The target is a YlxR family protein from a Deltaproteobacteria bacterium.

Target sequence: MTRGARAGRTKPSEPQRRCVGCRKVRPRRELLRLVAENGETAPGLGRPGRGCWICRDEGCAREALKRREIPRALKGKAAAPTLDRLLGWMDLGSLDADGGSRLKS

Starting minibinder sequence: MKRKEAEKIIKEFVYYKEYGDPDKAMEIMEDQAEKMPAKEGEEILDLAYEYYLNKDPENQELIKEEILELLLLLP

Predicted starting complex, target first:
Amino acid sequence: MTRGARAGRTKPSEPQRRCVGCRKVRPRRELLRLVAENGETAPGLGRPGRGCWICRDEGCAREALKRREIPRALKGKAAAPTLDRLLGWMDLGSLDADGGSRLKS
Amino acid sequence: MKRKEAEKIIKEFVYYKEYGDPDKAMEIMEDQAEKMPAKEGEEILDLAYEYYLNKDPENQELIKEEILELLLLLP
């Protein structure tokens, strides 16, 4: 006798990846992909190869930069971005970030 | 890739997940995904993350079988 009827497993409705900032696993579409390009970190934009993922969130950006998680995830092939560049890729208004808290005031 | 080689990769992935080194566990699968065509590479990473999230041992065995099938496609 089998141990019970085989049930199909529950799959996530969409692919998941882990944010290098907060370390939570989230739907890939909610995350920004970063890759190494010519020794620098760049947005992935569907590029092949190794990448890492980060929430579009200033807290995640600051945490990932503080812990140097982006160069680690990219196997040392890219320098970490500046906070301002990273926030800009997240569309969080890096040019308006005097204090960083009033992106939509 | 040969079956014994693929089974060793899966055993290492599970080992590092169990020892609380999730970055190393995912690095193992990222290394394999880079060797695959883009679709299969995304699929094996999707499965690796699903394995990491799933706490049901029966589901985890099914996921490992799917990962094995993908690894066997590597040259």

All structures here are models, and every statement about binding is a prediction drawn from them rather than a measurement.

## Variant 1: positions 27 and 53

With p.Glu27Gly and p.Leu53Asn, the binder is predicted to bind worse than the starting design. Its Glu27, in helix 2, makes a salt bridge with target Lys75, whereas glycine only grazes target Arg50. Loop residue Leu53 rests against target Gln16 and Val25, and the polar asparagine hardly reaches Val25. Elsewhere, binder Leu62 meets target Arg9, but binder Asp23 loses its bridge to target Arg18. The lost charge pairing and nonpolar contact probably both matter.

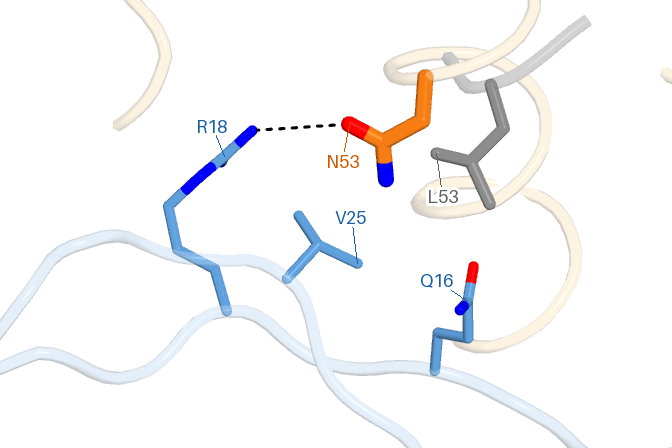
The p.Leu53Asn swap beside target Gln16, Arg18 and Val25, with the old side chain gray, the new one orange and target residues blue. Dashes in these pictures mark polar contacts in a single prediction; the text counts only contacts that most of the models share.

## Variant 2: positions 45 and 59

The swaps p.Leu45Glu and p.Asn59Glu give a design predicted to bind far better. In binder helix 3, Leu45 only brushes target Arg17, while glutamate forms a salt bridge with it. In helix 4, Asn59 lies against target Arg9; Glu59 instead packs against Thr10 and hydrogen-bonds to its backbone. Binder Glu42 and Asp46 gain contacts with target Arg28, and binder Leu62 with target Arg9. Added negative charge plausibly suits this arginine-rich surface, though neither swap can be credited alone. Both are carried forward in the new running best.

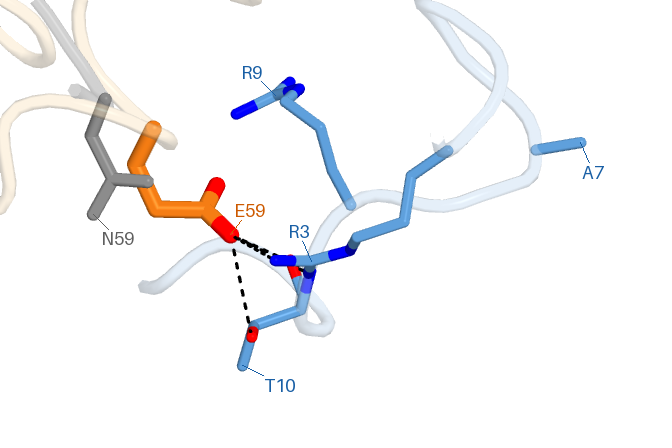
The p.Asn59Glu swap with target Arg3, Ala7, Arg9 and Thr10.

## Variant 3: positions 38 and 53

Combining p.Ala38Leu with p.Leu53Ile is predicted to make binding worse than in the running best. Leucine at binder position 38, in helix 3, touches target Pro48 just as alanine does. Ile53 keeps target Gln16 but lets go of Val25, and binder Glu42 stops packing against target Arg28. The extra bulk at 38 apparently buys nothing, while the branched isoleucine may fit its patch less well.

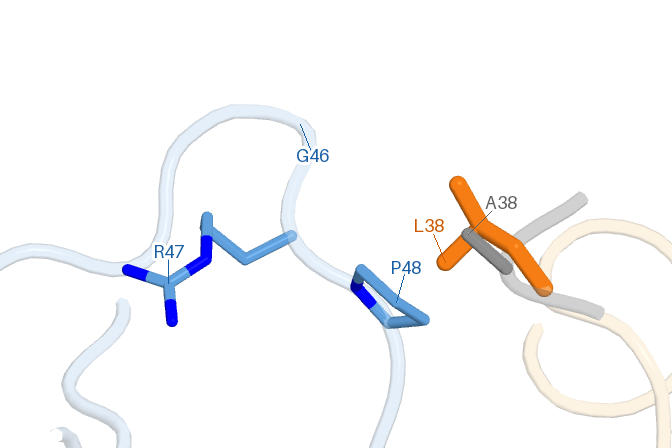
The p.Ala38Leu swap near target Gly46, Arg47 and Pro48.

## Variant 4: positions 30 and 38

A binder carrying p.Glu30Tyr and p.Ala38Ile is predicted to bind far worse, and the model cannot place it reliably. In the running best, binder Glu30 in helix 2 pairs with target Arg50, and Ala38 sits against target Pro48. Tyrosine removes the charge and isoleucine may crowd the proline, but there are no trustworthy new contacts to confirm this.

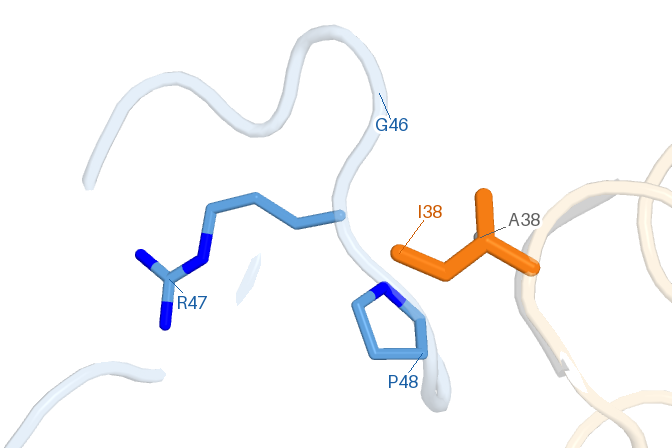
The p.Ala38Ile swap laid onto the earlier design's pose, with target Gly46, Arg47 and Pro48.

## Variant 5: positions 23 and 34

Next come p.Asp23Glu and p.Glu34Asp, and the design is predicted to bind worse. Both keep their charge in binder helix 2, yet both lose partners. Asp23 bridges target Arg18 and Arg23; glutamate holds only Arg23. Glu34 packs against target Gly49 and Arg50 and bridges Arg50 and Lys77; the shorter aspartate holds only Arg50. A new bridge from binder Glu66 to target Arg6 does not compensate. Side-chain length seems to matter alongside charge.

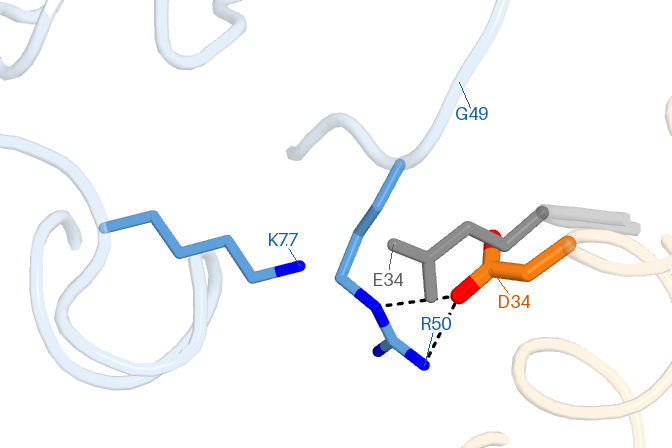
The p.Glu34Asp swap with target Gly49, Arg50 and Lys77.

## Variant 6: positions 34 and 46

For p.Glu34Tyr with p.Asp46Tyr, the prediction is far worse binding, with no dependable docking arrangement. Binder Glu34 normally pairs with target Arg50 and Lys77, while Asp46, in helix 3, rests on target Pro15 and bridges Arg17 and Arg28. Bulky, neutral rings cannot supply those salt bridges, which is the likely cost.

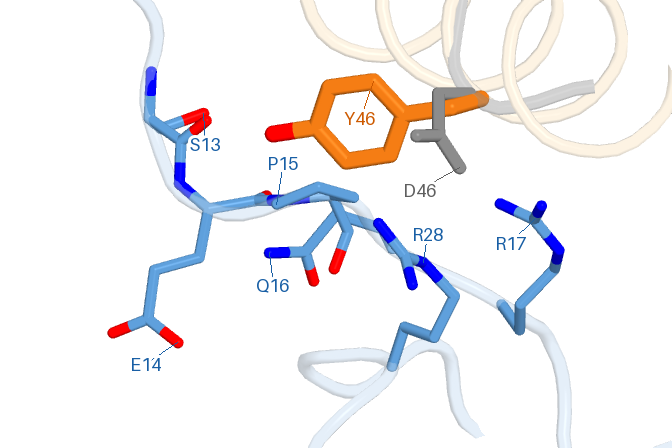
The p.Asp46Tyr swap laid onto the earlier design's pose, with target residues including Pro15, Arg17 and Arg28.

## Variant 7: positions 46 and 66

The pair p.Asp46Glu and p.Glu66Asp is predicted to bind far worse, again without a reliable placement. Charge is unchanged, but the binder acid serving target Arg17 and Arg28 grows longer, and the one reaching from helix 4 to target Arg9 grows shorter. Altered reach could be responsible, though the swaps cannot be separated.

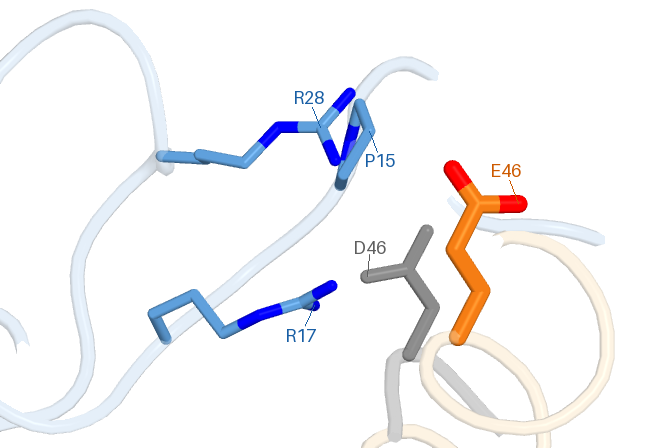
The p.Asp46Glu swap with target Pro15, Arg17 and Arg28.

## Variant 8: positions 26 and 52

With p.Met26Ile and p.Tyr52Asp, the binder is predicted to bind better. Its position 26, in helix 2, has no consistent target contact before or after. Loop residue Tyr52 skims target Arg18, and aspartate has no stable partner. The contacts do not explain the gain; a more negative binder or altered internal packing might. Both swaps join the running best.

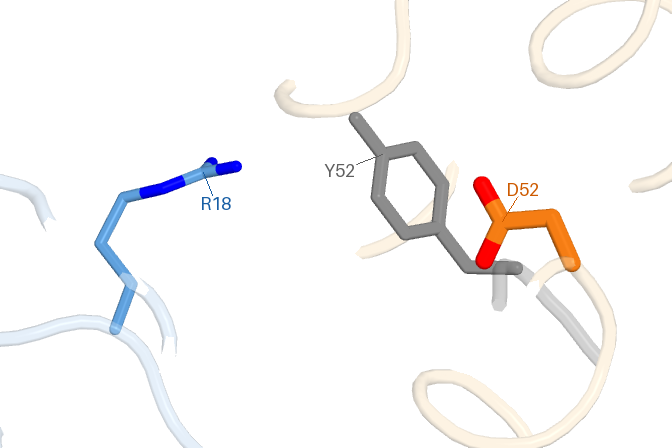
The p.Tyr52Asp swap near target Arg18.

## Variant 9: positions 38 and 63

Introducing p.Ala38Ser and p.Ile63Glu leaves the design predicted to bind far worse. Binder Ala38 packs against target Pro48, but serine only brushes Arg47 and Pro48. Ile63, in helix 4, lies against target Arg9, while glutamate finds no lasting contact despite its complementary charge. Binder Glu42 also loses its packing against target Arg28. These sites appear to prefer nonpolar surfaces, so an acid near an arginine is not automatically helpful.

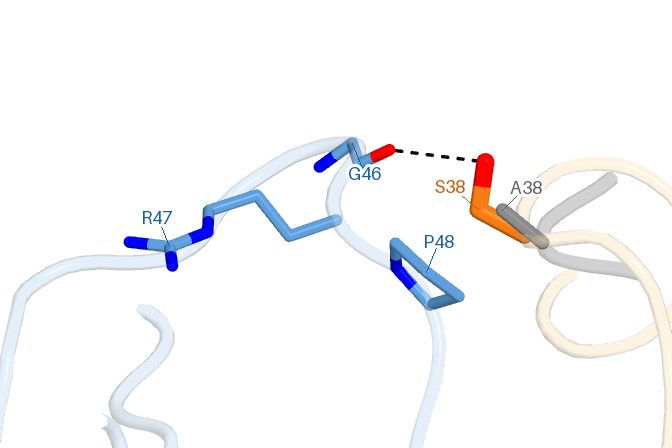
The p.Ala38Ser swap with target Gly46, Arg47 and Pro48.

## Variant 10: positions 66 and 69

After p.Glu66Tyr and p.Glu69Leu, both in binder helix 4, predicted binding is about the same. Tyr66 gives up the salt bridge to target Arg9, but packs against Ala5 and Arg9 and hydrogen-bonds to the Ala5 backbone. Position 69 makes no regular contact either way, and the binder shifts on the target. The ring's contacts may offset the lost bridge. The running best stays as it is.

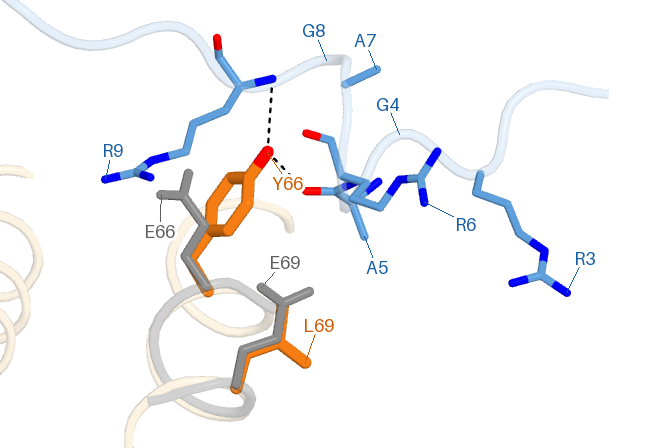
The p.Glu66Tyr and p.Glu69Leu swaps beside target Arg3 through Arg9.

## Variant 11: positions 30 and 50

Worse binding is predicted for p.Glu30Asp together with p.Glu50Ser. Binder Glu30 bridges target Arg50, which aspartate scarcely reaches. Binder Glu50, in helix 3, bridges target Arg9, whereas serine merely grazes Pro12. Both sites probably need a long acidic side chain to span the gap.

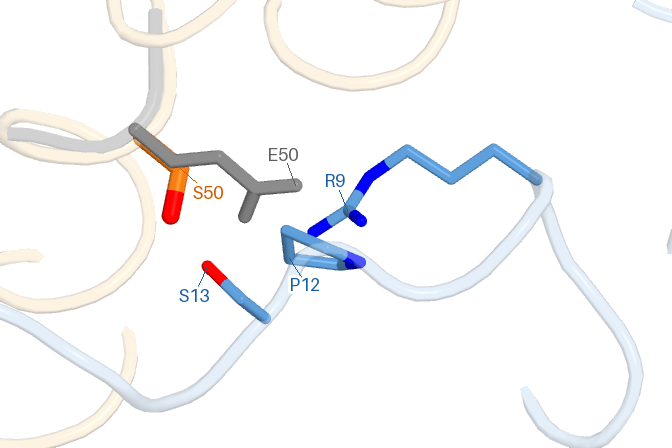
The p.Glu50Ser swap with target Arg9, Pro12 and Ser13.

## Variant 12: positions 23 and 45

The variant with p.Asp23Pro and p.Glu45Tyr is predicted to bind far worse, and its position on the target is uncertain. It removes the binder acids that pair with target Arg18 and Arg23 (Asp23) and with target Arg17 (Glu45). Proline may also disturb helix 2.

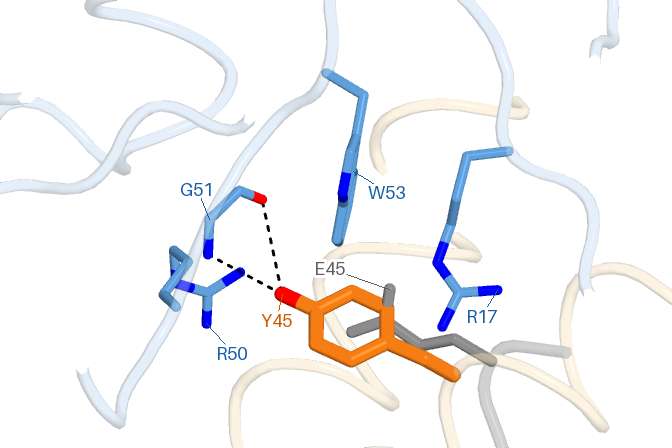
The p.Glu45Tyr swap with target Arg17, Arg50, Gly51 and Trp53.

## Variant 13: positions 34 and 45

Together, p.Glu34Gln and p.Glu45Asp are predicted to make binding far worse. Binder Gln34 still lies against target Arg50, but loses Gly49 and the bridges to Arg50 and Lys77. Binder Asp45 only just touches target Arg17, which glutamate bridges. The binder shifts, and its Glu50 picks up target Pro12. One swap keeps length without charge, the other charge without length, suggesting that these salt bridges need both.

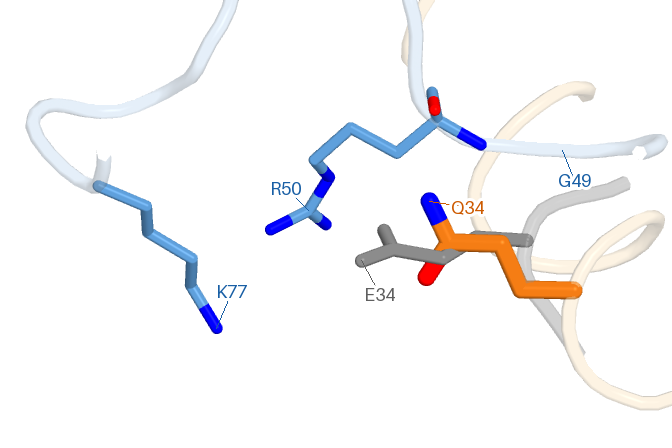
The p.Glu34Gln swap with target Gly49, Arg50 and Lys77.

## Variant 14: positions 27 and 45

With p.Glu27Trp and p.Glu45Tyr, the design is predicted to bind far worse and has no credible bound model. Large aromatics replace the binder glutamates that pair with target Lys75 and Arg17. Lost charge and added bulk are both plausible causes. Tyr45 also appears in variant 12, but never alone.

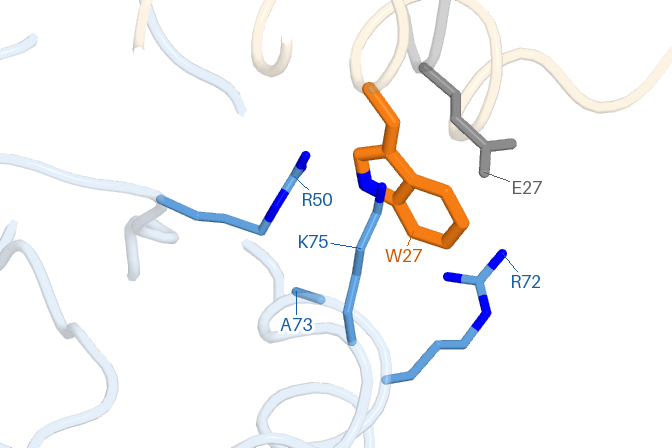
The p.Glu27Trp swap with target Arg50, Arg72, Ala73 and Lys75.

## Variant 15: positions 34 and 54

The swaps p.Glu34Gly and p.Asn54His yield a binder predicted to bind worse. Without a side chain, its position 34 only skims target Gly49 and Arg50, and the bridges to Arg50 and Lys77 vanish. Loop position 54 has no persistent contact as either residue, although neighboring Leu53 loses target Gln16. The missing glutamate is the likelier cause.

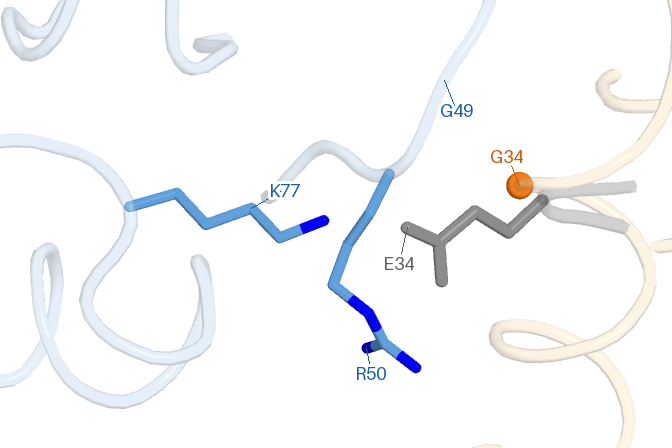
The p.Glu34Gly swap with target Gly49, Arg50 and Lys77.

## Variant 16: positions 38 and 66

Pairing p.Ala38Trp with p.Glu66Gln is predicted to make binding worse. Binder Trp38 adds target Arg47 to the Pro48 contact, but neutral Gln66 loses the bridge to target Arg9 and, unlike tyrosine, offers nothing instead. Binder Asp23 gains packing against target Arg18, while binder Glu34 slips off target Gly49. The larger ring apparently cannot make up for the losses.

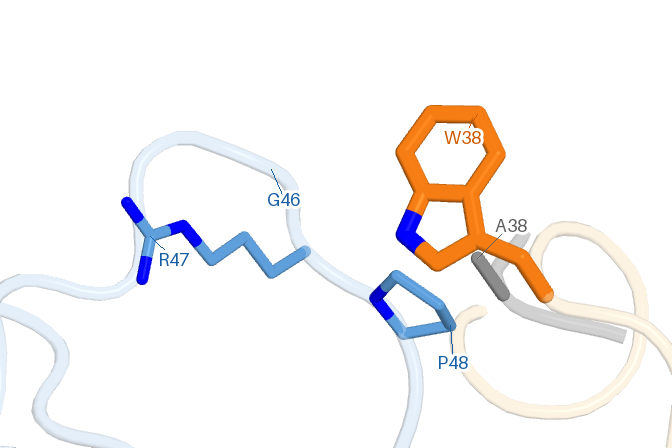
The p.Ala38Trp swap with target Gly46, Arg47 and Pro48.

## Variant 17: positions 30 and 69

A design with p.Glu30Asp and p.Glu69Ile is predicted to bind far worse. As in variant 11, binder Asp30 falls short of a salt bridge with target Arg50. Position 69 stays out of regular contact, and binder Glu50 gains target Pro12. The lost bridge probably contributes, but the contacts do not account for the size of the drop.

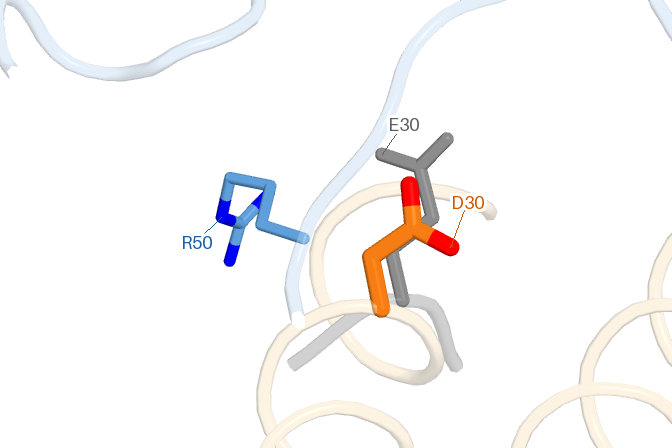
The p.Glu30Asp swap with target Arg50.

## The final design

The overall best is variant 8, carrying p.Met26Ile, p.Leu45Glu, p.Tyr52Asp and p.Asn59Glu. It is predicted to bind far better than the start, with a confidently modeled interface.

Final sequence: MKRKEAEKIIKEFVYYKEYGDPDKAIEIMEDQAEKMPAKEGEEIEDLAYEYDLNKDPEEQELIKEEILELLLLLP

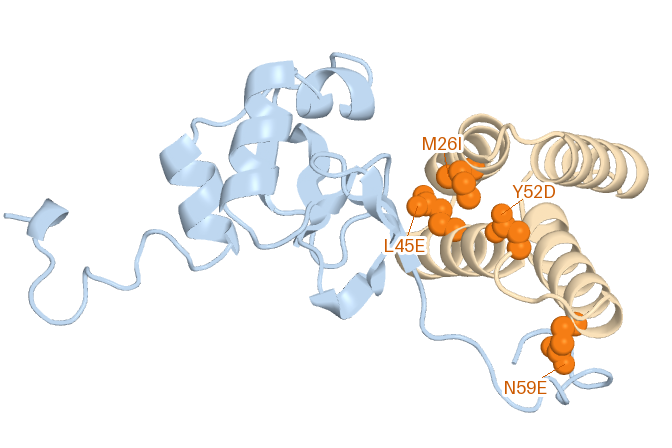
The final complex, with the target pale blue, the binder pale orange and side chains that differ from the start as orange spheres.

## What this target wants

The predictions favor an acidic binder whose side chains are the right length to meet the target's arginines and lysines, though paired swaps make each position's preference an inference. In binder helix 2, Asp23 pairs with target Arg18 and Arg23, Glu27 with Lys75, Glu30 and Asp31 with Arg50, and Glu34 with Arg50 and Lys77. In binder helix 3, Glu42 pairs with target Arg28, Glu45 with Arg17, Asp46 with Arg17 and Arg28, and Glu50 with Arg9.

Packing completes the interface. The small binder Ala38 suits target Pro48, and binder Leu53 covers target Gln16. Binder Tyr49, never varied, lies across target Gln16, Arg17, Arg18 and Val25 and hydrogen-bonds to the Arg18 backbone. In the final model, binder Glu59, Leu62 and Ile63 all rest against target Arg9, which binder Glu66 bridges; tyrosine appears tolerated at 66.

The predictions argue against neutralizing the bridging acids of helices 2 and 3, replacing them with aromatics, or treating aspartate and glutamate as interchangeable. They also disfavor enlarging Ala38 or putting polar side chains at binder positions 38, 53 and 63.